# Reading a Nanobody Interface, Edit by Edit

The target is a DED domain-containing protein from Bacilli.

Target sequence: MANLKRNMIELVTDVKEGELVTKKYLTPPFIPLTVVYTAIDLISEIEKENKASEKDLIDKLIDFVAKDLYKEQFSKDELINGLHAPDAIGVLQAQIMFIAQGQQSDETKKFLEKKN

Starting nanobody, numbered sequentially along the chain shown: QVQLQESGGGLVQAGGSLRLSCAASGRTLSRYVIGWFRQAPGKEREFVAAIRLSSGITKYVDSVKGRFTISRDNSKNTVYLEMNSLKPEDTAVYYCGAGLFWRSYAYTDSSYLYWGQGTQVTVSS

Every structure and every binding effect described here is calculated; none has been measured.

## 1. Position 113 in CDR3

The starting design is the first running best. Its Leu113, in CDR3, faces a helix of the target. What happens with the edit Leu113Ala?

Prediction: the variant is predicted to bind much more tightly, and it becomes the running best. Leu113 packs on the target's Gln93, Ala94 and Met97, and Ala113 still reaches all of them. Nearby, the binder's Leu100 gains contact with target Ile46, and its Tyr114 with Met97. A smaller side chain probably lets the surrounding loop settle closer.

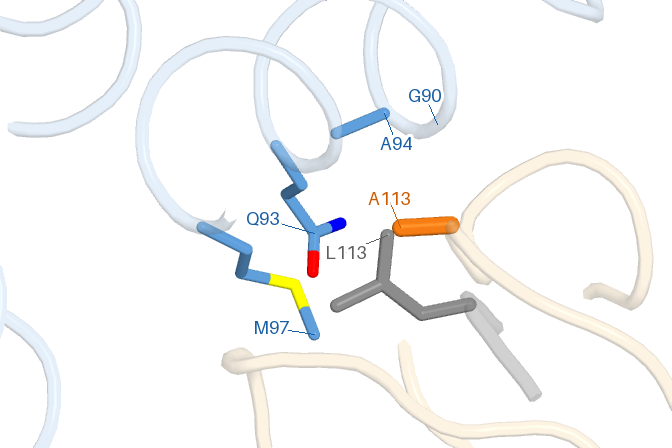
Close-up of Leu113Ala, with the old side chain gray, the new one orange, and the target's Gly90, Gln93, Ala94 and Met97 blue. Here and below, any dashes link polar atoms that lie close in one sampled model; the description keeps to bonds found in a majority of the models.

## 2. Position 113 again

The binder now carries Ala113, against the same helix. How does a polar side chain fare there, in the edit Ala113Asn?

Prediction: the edit is strongly disfavored by the calculation, so Ala113 stays. Alanine packs on target Gln93, Ala94 and Met97, whereas the model finds no dependable placement for the asparagine variant. A likely reason is that a polar amide is a poor match for the apolar Ala94 and Met97.

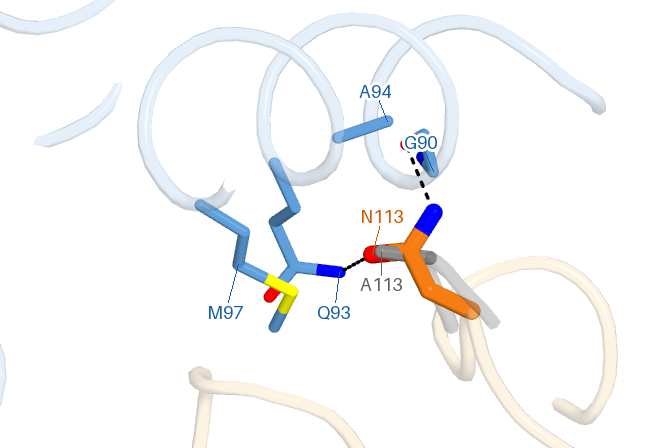
Close-up of Ala113Asn, shown with the target's Gly90, Gln93, Ala94 and Met97.

## 3. Position 29 in CDR1

Leu29 of the binder sits in CDR1, beside Gln101 at the end of a target helix. Does an amide suit this spot, in the edit Leu29Asn?

Prediction: the variant is expected to have reduced affinity, and the running best is unchanged. Both leucine and asparagine pack on target Gln101, and the variant even gains a hydrogen bond from the backbone of binder Val2 to target Gln103. The contacts therefore do not explain the loss.

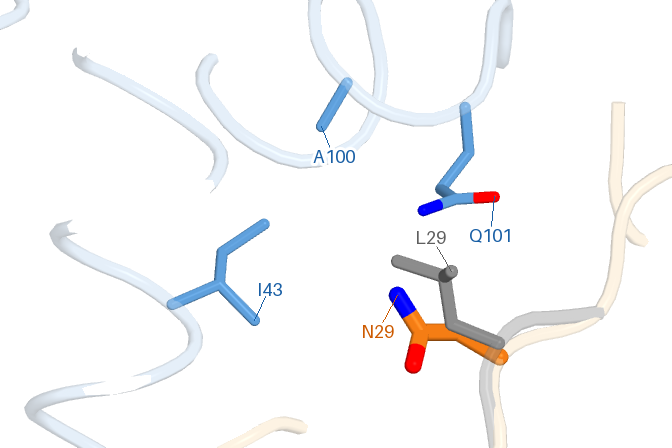
Close-up of Leu29Asn, shown with the target's Ile43, Ala100 and Gln101.

## 4. Positions 27, 110 and 111

This variant combines Arg27Ile in CDR1 with Ser110Leu and Ser111Gly in CDR3. What does the trio do to an interface that already has Ala113?

Prediction: the calculation favors the combination, and all three edits are carried forward. Arg27 only grazes target Gln101, while Ile27 packs on Met97 and Gln101. Ser110 gives up its hydrogen bonds to the backbones of Pro86 and Gly90, and Leu110 packs on Pro86 instead. Gly111 keeps the backbone hydrogen bond to Gln93 but loses serine's packing on Ile89. Some contacts of Arg31 and Ala113 also disappear. Added apolar contact may account for the gain, though the edits cannot be credited separately.

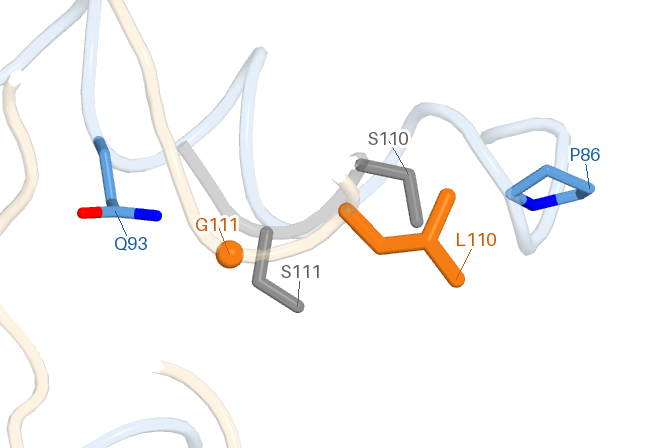
Close-up of Ser110Leu and Ser111Gly, with the old binder laid onto the new pose and the target's Pro86 and Gln93 in blue.

## 5. Positions 99, 103 and 113

Three CDR3 residues change together: Gly99Thr, Arg103Asn and Ala113Phe. Can the loop accommodate them all?

Prediction: the variant is predicted to bind far more weakly, and none of its edits is kept. In the running best, Arg103 forms a salt bridge with target Glu49, packs on Glu49, Ser53 and Glu54, and hydrogen-bonds to the backbone of Ala52. Ala113 packs on Gln93 and Ala94, and Gly99 lies close to Gln93. The variant has no trustworthy modelled pose, so its new contacts cannot be read. Asparagine's shorter, uncharged side chain and phenylalanine's bulk are both plausible problems, but the blame cannot be divided.

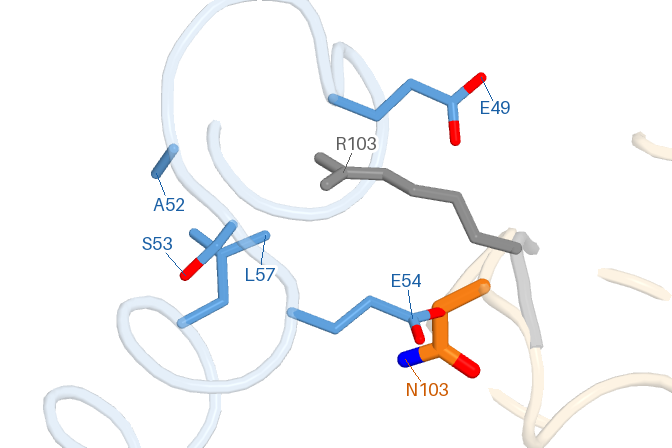
Close-up of Arg103Asn, with the variant laid onto the earlier design's pose and the target's Glu49, Ala52, Ser53, Glu54 and Leu57 in blue.

## 6. Positions 27, 52 and 101

Now Ile27Glu in CDR1, Arg52Lys in CDR2 and Phe101Leu in CDR3 arrive together. Which way does the balance tip?

Prediction: it tips toward weaker predicted binding, and the running best stands. Phe101 packs on target Ile46, Ile58, Leu61, Ile89 and Gln93, but Leu101 reaches only Leu57 and Gln93. Glu27 loses contact with Met97, and the backbone of Thr28 loses its hydrogen bond to Gln101. Lys52 keeps the salt bridge with Glu49 and the hydrogen bond to the backbone of Glu47. The smaller apolar contact at 101 may matter, but the variant does not isolate it.

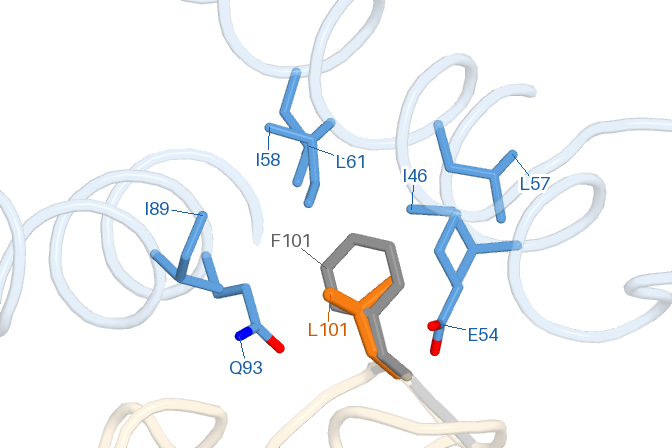
Close-up of Phe101Leu, shown with the target's Ile46, Glu54, Leu57, Ile58, Leu61, Ile89 and Gln93.

## 7. Positions 32, 101 and 114

Here Tyr32Gly in CDR1 joins Phe101Met and Tyr114Lys in CDR3. Can flexible side chains, or none at all, replace three aromatic ones?

Prediction: the calculation disfavors the swap, and the three aromatic residues remain. Gly32 loses the packing on target Met97, though its backbone gains a hydrogen bond to Glu47. Met101 touches Glu54, Leu57 and Ile58 but leaves Ile46, Leu61, Ile89 and Gln93. Tyr114 packs on Ala94 and Met97 and hydrogen-bonds to the backbone of Ala94, while Lys114 merely skims Asp106. Lost aromatic surface is a reasonable explanation for the group as a whole.

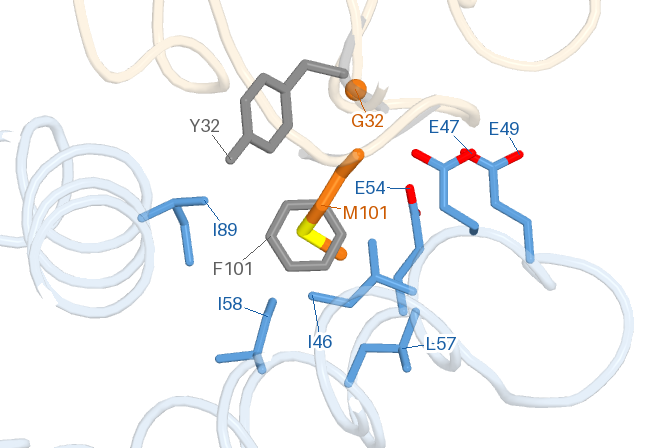
Close-up of Phe101Met and Tyr32Gly, shown with the target's Ile46, Glu47, Glu49, Glu54, Leu57, Ile58 and Ile89.

## 8. Positions 99, 104 and 111

Three small CDR3 residues grow at once: Gly99Glu, Ser104Tyr and Gly111Thr. Is there room?

Prediction: affinity is expected to fall sharply, so the small residues stay. Ser104 hydrogen-bonds to target Glu54 through both its backbone and its side chain, and the backbone of Gly111 hydrogen-bonds to Gln93. The modelled pose of the variant is too uncertain to show what becomes of them. Crowding is a plausible cause, but no single edit can be held responsible.

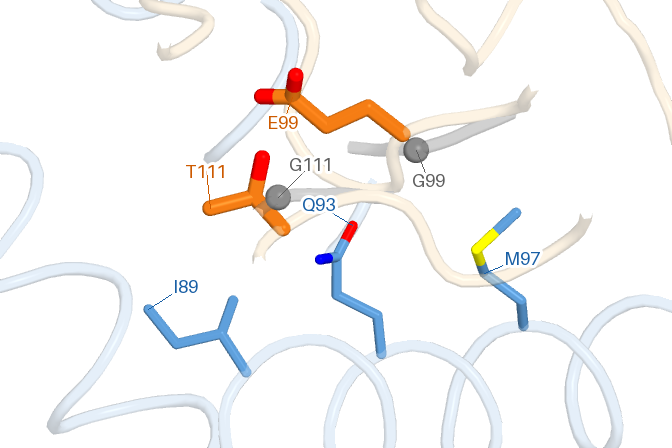
Close-up of Gly111Thr and Gly99Glu, with the variant laid onto the earlier design's pose and the target's Ile89, Gln93 and Met97 in blue.

## 9. Position 101 alone

Phe101 of CDR3 sits among apolar side chains from the target's helices. What does one added hydroxyl do, in the edit Phe101Tyr?

Prediction: the variant is predicted to bind much more weakly, and Phe101 is retained. Phenylalanine packs on target Ile46, Ile58, Leu61, Ile89 and Gln93, but tyrosine keeps none of these and packs on Leu57 alone. The ring is still there, so the polar hydroxyl is the likely misfit in such apolar surroundings.

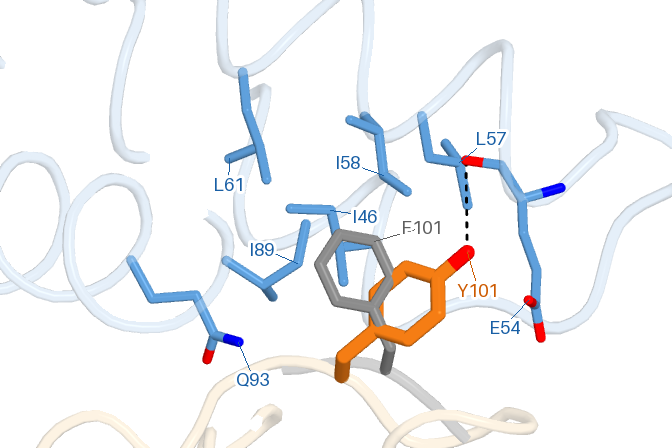
Close-up of Phe101Tyr, shown with the target's Ile46, Glu54, Leu57, Ile58, Leu61, Ile89 and Gln93.

## 10. Positions 54, 100 and 112

This variant brings Ser54Asp in CDR2 together with Leu100Trp and Tyr112Asn in CDR3. How does the interface respond?

Prediction: the combination is heavily disfavored by the calculation and is dropped. Ser54 hydrogen-bonds to target Glu47. Leu100 packs on Ile43, Ile46, Gln93 and Met97, with a backbone hydrogen bond to Gln93, and Tyr112 lies at the margin near Gly90 and Gln93. No reliable pose emerges for the variant. An acidic Asp54 near acidic Glu47 could be repelled, but the other edits may contribute as much or more.

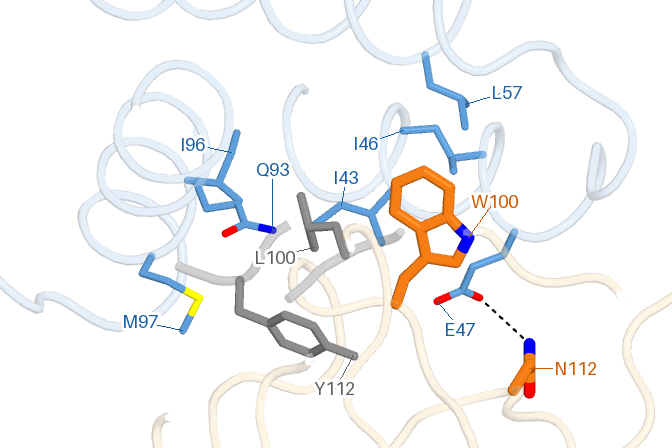
Close-up of Leu100Trp and Tyr112Asn, shown with the target's Ile43, Ile46, Glu47, Leu57, Gln93, Ile96 and Met97.

## 11. Positions 100, 103 and 112

Leu100Ile, Arg103Lys and Tyr112Leu all fall in CDR3, and the first two are conservative swaps. Does similar chemistry give similar binding?

Prediction: it does not, as this variant is expected to have much lower affinity and the running best holds. Ile100 keeps most of leucine's contacts, losing only target Ile43, and position 112 stays peripheral. Lys103 packs on Glu54 but loses arginine's salt bridge with Glu49 and its other contacts. Arg31 also loses its salt bridge with Glu47. The thinner contact at 103 is a candidate cause, not an isolated one.

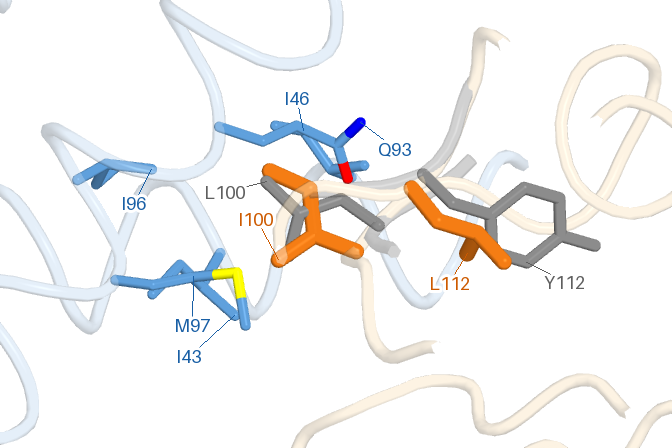
Close-up of Leu100Ile and Tyr112Leu, shown with the target's Ile43, Ile46, Gln93, Ile96 and Met97.

## 12. Position 32 alone

Tyr32, in CDR1, packs on target Met97. Does it need to be aromatic, or will the edit Tyr32Met serve?

Prediction: affinity is expected to stay about the same, and Tyr32 remains in the running best. Met32 also packs on Met97, and the one recorded loss is Ala113's contact with target Ala94. It seems that a sizeable side chain able to make apolar contact is enough here.

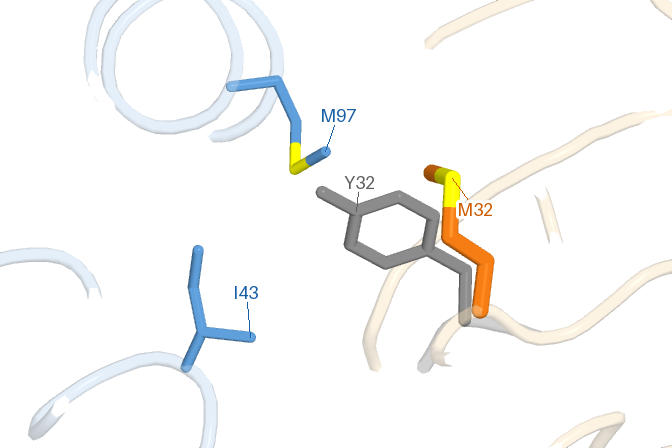
Close-up of Tyr32Met, shown with the target's Ile43 and Met97.

## 13. Position 103 alone

Arg103 of CDR3 lies by the acidic Glu49 and Glu54 of the target. What follows if its charge is traded for an aromatic ring, in the edit Arg103Tyr?

Prediction: the trade is favored by the calculation, and Tyr103 enters the running best. The salt bridge with Glu49 and the hydrogen bond to the backbone of Ala52 are gone, yet Tyr103 packs on Glu49, Asn50 and Lys51 and keeps its backbone hydrogen bond to Glu54. Elsewhere, the backbone of binder Gly26 gains a hydrogen bond to target Gln103, and Phe101 gains contact with Glu54. Broad aromatic packing probably compensates for the lost charge pairing.

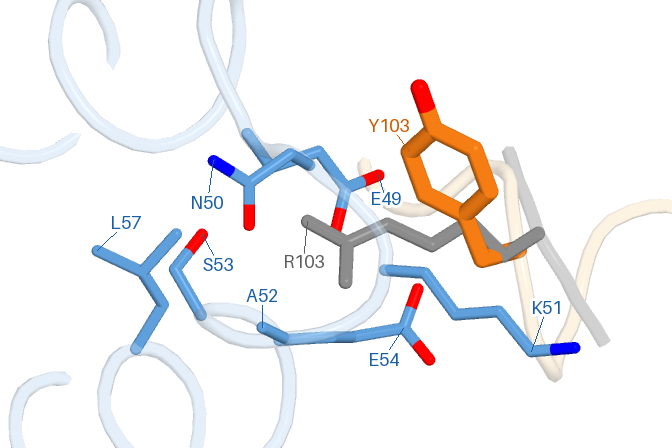
Close-up of Arg103Tyr, shown with the target's Glu49, Asn50, Lys51, Ala52, Ser53, Glu54 and Leu57.

## 14. Position 54 alone

Ser54 is a small CDR2 residue against target Glu47. What does a very large one do, in the edit Ser54Trp?

Prediction: the variant is predicted to bind far more weakly, so the serine stays. Trp54 still packs on Glu47 and adds a hydrogen bond to its backbone. Around it, however, Arg31 loses its hydrogen bond to Ser44, Arg52 its packing on Glu47, and Trp102 its backbone hydrogen bond to Glu49. The bulk of tryptophan may be pushing these neighbors out of place.

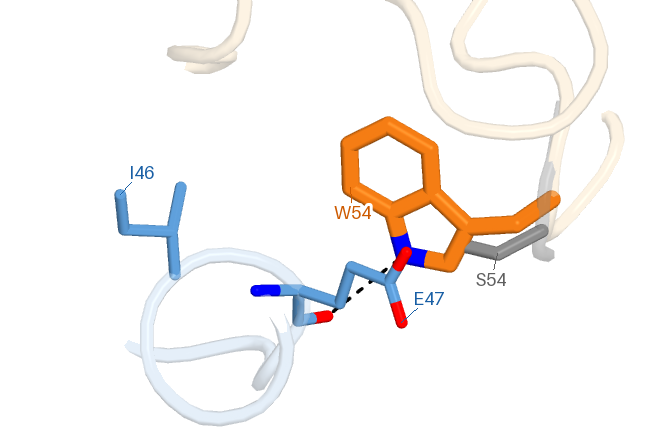
Close-up of Ser54Trp, shown with the target's Ile46 and Glu47.

## 15. Position 104 alone

Ser104, in CDR3, meets the acidic Glu54 of the target. Would a positive charge do better, as in the edit Ser104Arg?

Prediction: no, the edit is strongly disfavored by the calculation, and Ser104 is kept. Serine's backbone and side-chain hydrogen bonds to Glu54 both vanish, and Arg104 hardly meets that residue. Tyr103 loses its backbone hydrogen bond to Glu54, and Arg52 its salt bridge with Glu49. Opposite charge does not help here, perhaps because arginine is too large for the space.

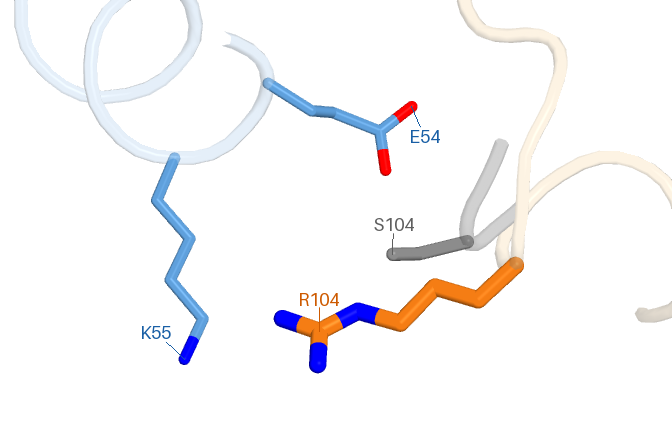
Close-up of Ser104Arg, shown with the target's Glu54 and Lys55.

## 16. Position 100 alone

Leu100, in CDR3, packs on target Ile46, Gln93 and Met97. Is a larger apolar surface better, in the edit Leu100Trp?

Prediction: a large drop in affinity is expected, and Leu100 remains. Trp100 keeps leucine's contacts, including the backbone hydrogen bond to Gln93, and adds Ile43, Leu61 and Ile96. Meanwhile, CDR1 loses Ile27's packing on Gln101 and the hydrogen bonds from Arg31 to Ser44 and from Tyr32 to Gln101. The larger side chain may gain its contacts at the expense of CDR1.

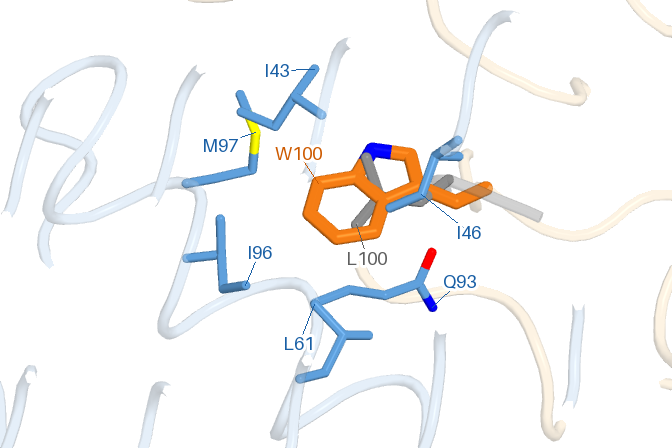
Close-up of Leu100Trp, shown with the target's Ile43, Ile46, Leu61, Gln93, Ile96 and Met97.

## 17. Position 113 once more

Ala113 packs on target Gln93 and Ala94. Is there space for a slightly larger apolar residue, in the edit Ala113Val?

Prediction: the variant is predicted to bind more weakly, and alanine keeps its place. Val113 adds contact with Met97, while Arg52 and Tyr103 each gain a hydrogen bond to the backbone of Glu49. The only listed loss is the backbone hydrogen bond from Gly26 to target Gln103. The contacts alone would not suggest this result, although valine's extra size may be unwelcome.

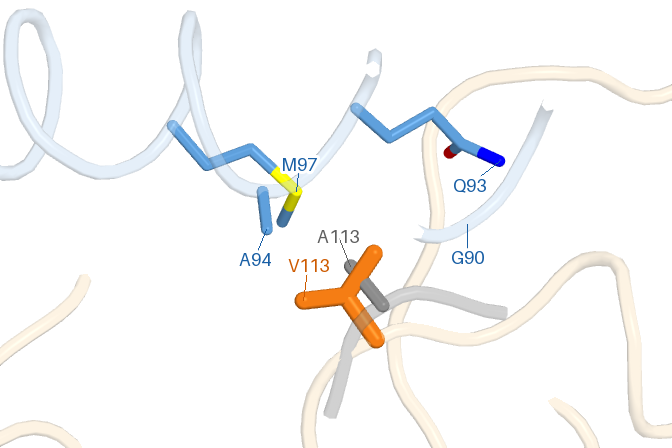
Close-up of Ala113Val, shown with the target's Gly90, Gln93, Ala94 and Met97.

## 18. Positions 54, 101 and 103

This variant joins Ser54Gln in CDR2 to Phe101Tyr and Tyr103Met in CDR3. How do these edits fare as a set?

Prediction: the set is expected to reduce affinity greatly, and the running best is unchanged. Ser54 packs on target Glu47, Phe101 sits among Ile46, Glu54, Leu57, Ile58, Leu61 and Gln93, and Tyr103 covers Glu49, Asn50 and Lys51. The variant's own pose is not modelled with confidence. Phe101Tyr is also strongly disfavored alone, which may explain much of the result; the other two edits remain unresolved.

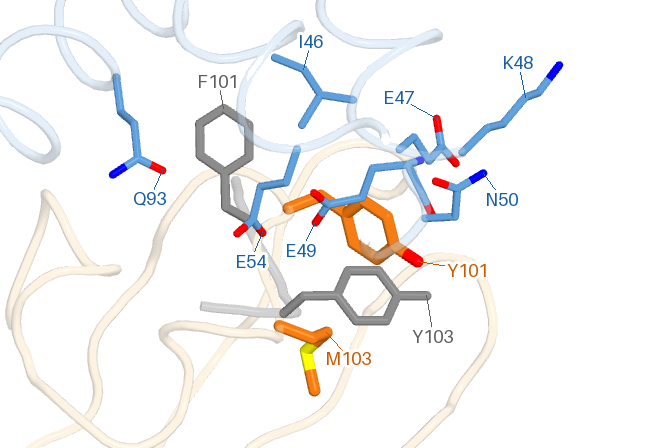
Close-up of Phe101Tyr and Tyr103Met, with the variant laid onto the earlier design's pose and the target's Ile46, Glu47, Lys48, Glu49, Asn50, Glu54 and Gln93 in blue.

## The overall best

The best design overall is the variant from trial 13. It carries Arg27Ile, Arg103Tyr, Ser110Leu, Ser111Gly and Leu113Ala, and it is predicted to bind far more tightly than the starting nanobody.

Final sequence: QVQLQESGGGLVQAGGSLRLSCAASGITLSRYVIGWFRQAPGKEREFVAAIRLSSGITKYVDSVKGRFTISRDNSKNTVYLEMNSLKPEDTAVYYCGAGLFWYSYAYTDLGYAYWGQGTQVTVSS

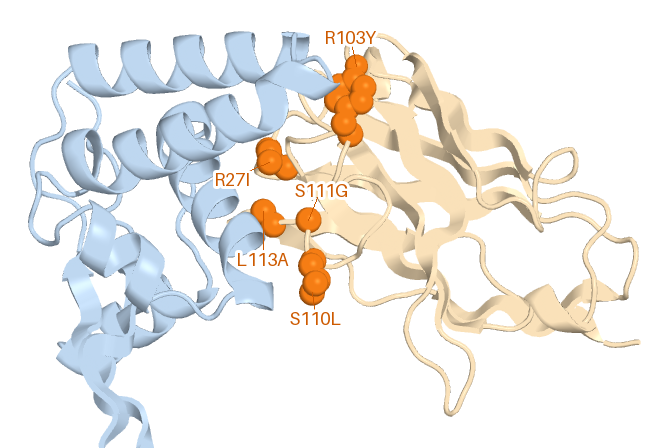
The whole final complex, with the target pale blue, the binder pale orange, and the side chains that differ from the start shown as orange spheres.

## What this target wants from a binder

The predictions favor an apolar CDR3 core with small residues around it. Position 101 carries much of the interface and wants phenylalanine, set among target Ile46, Leu57, Ile58 and Leu61. Tyrosine is strongly disfavored there, and leucine and methionine appear only in weaker combinations. Position 100 suits leucine; tryptophan is too much, and isoleucine is untested alone.

Position 113 wants alanine, since leucine, valine and asparagine all do worse. Serine is favored at 104, beside Glu54, over arginine, and at 54, beside Glu47, over tryptophan. Other replacements at these two positions were tried only in combinations.

At 103, tyrosine is favored over arginine, so an acidic neighborhood does not always call for a positive charge. Even so, Arg31 and Arg52 form salt bridges with Glu47 and Glu49 in the final model, and they are worth keeping. Position 32 accepts tyrosine or methionine against Met97.

Ile27, Leu110 and Gly111 are favored as a group, so their separate worth is unknown. The main things to avoid are polar groups in the apolar core and bulk where the loops fit closely.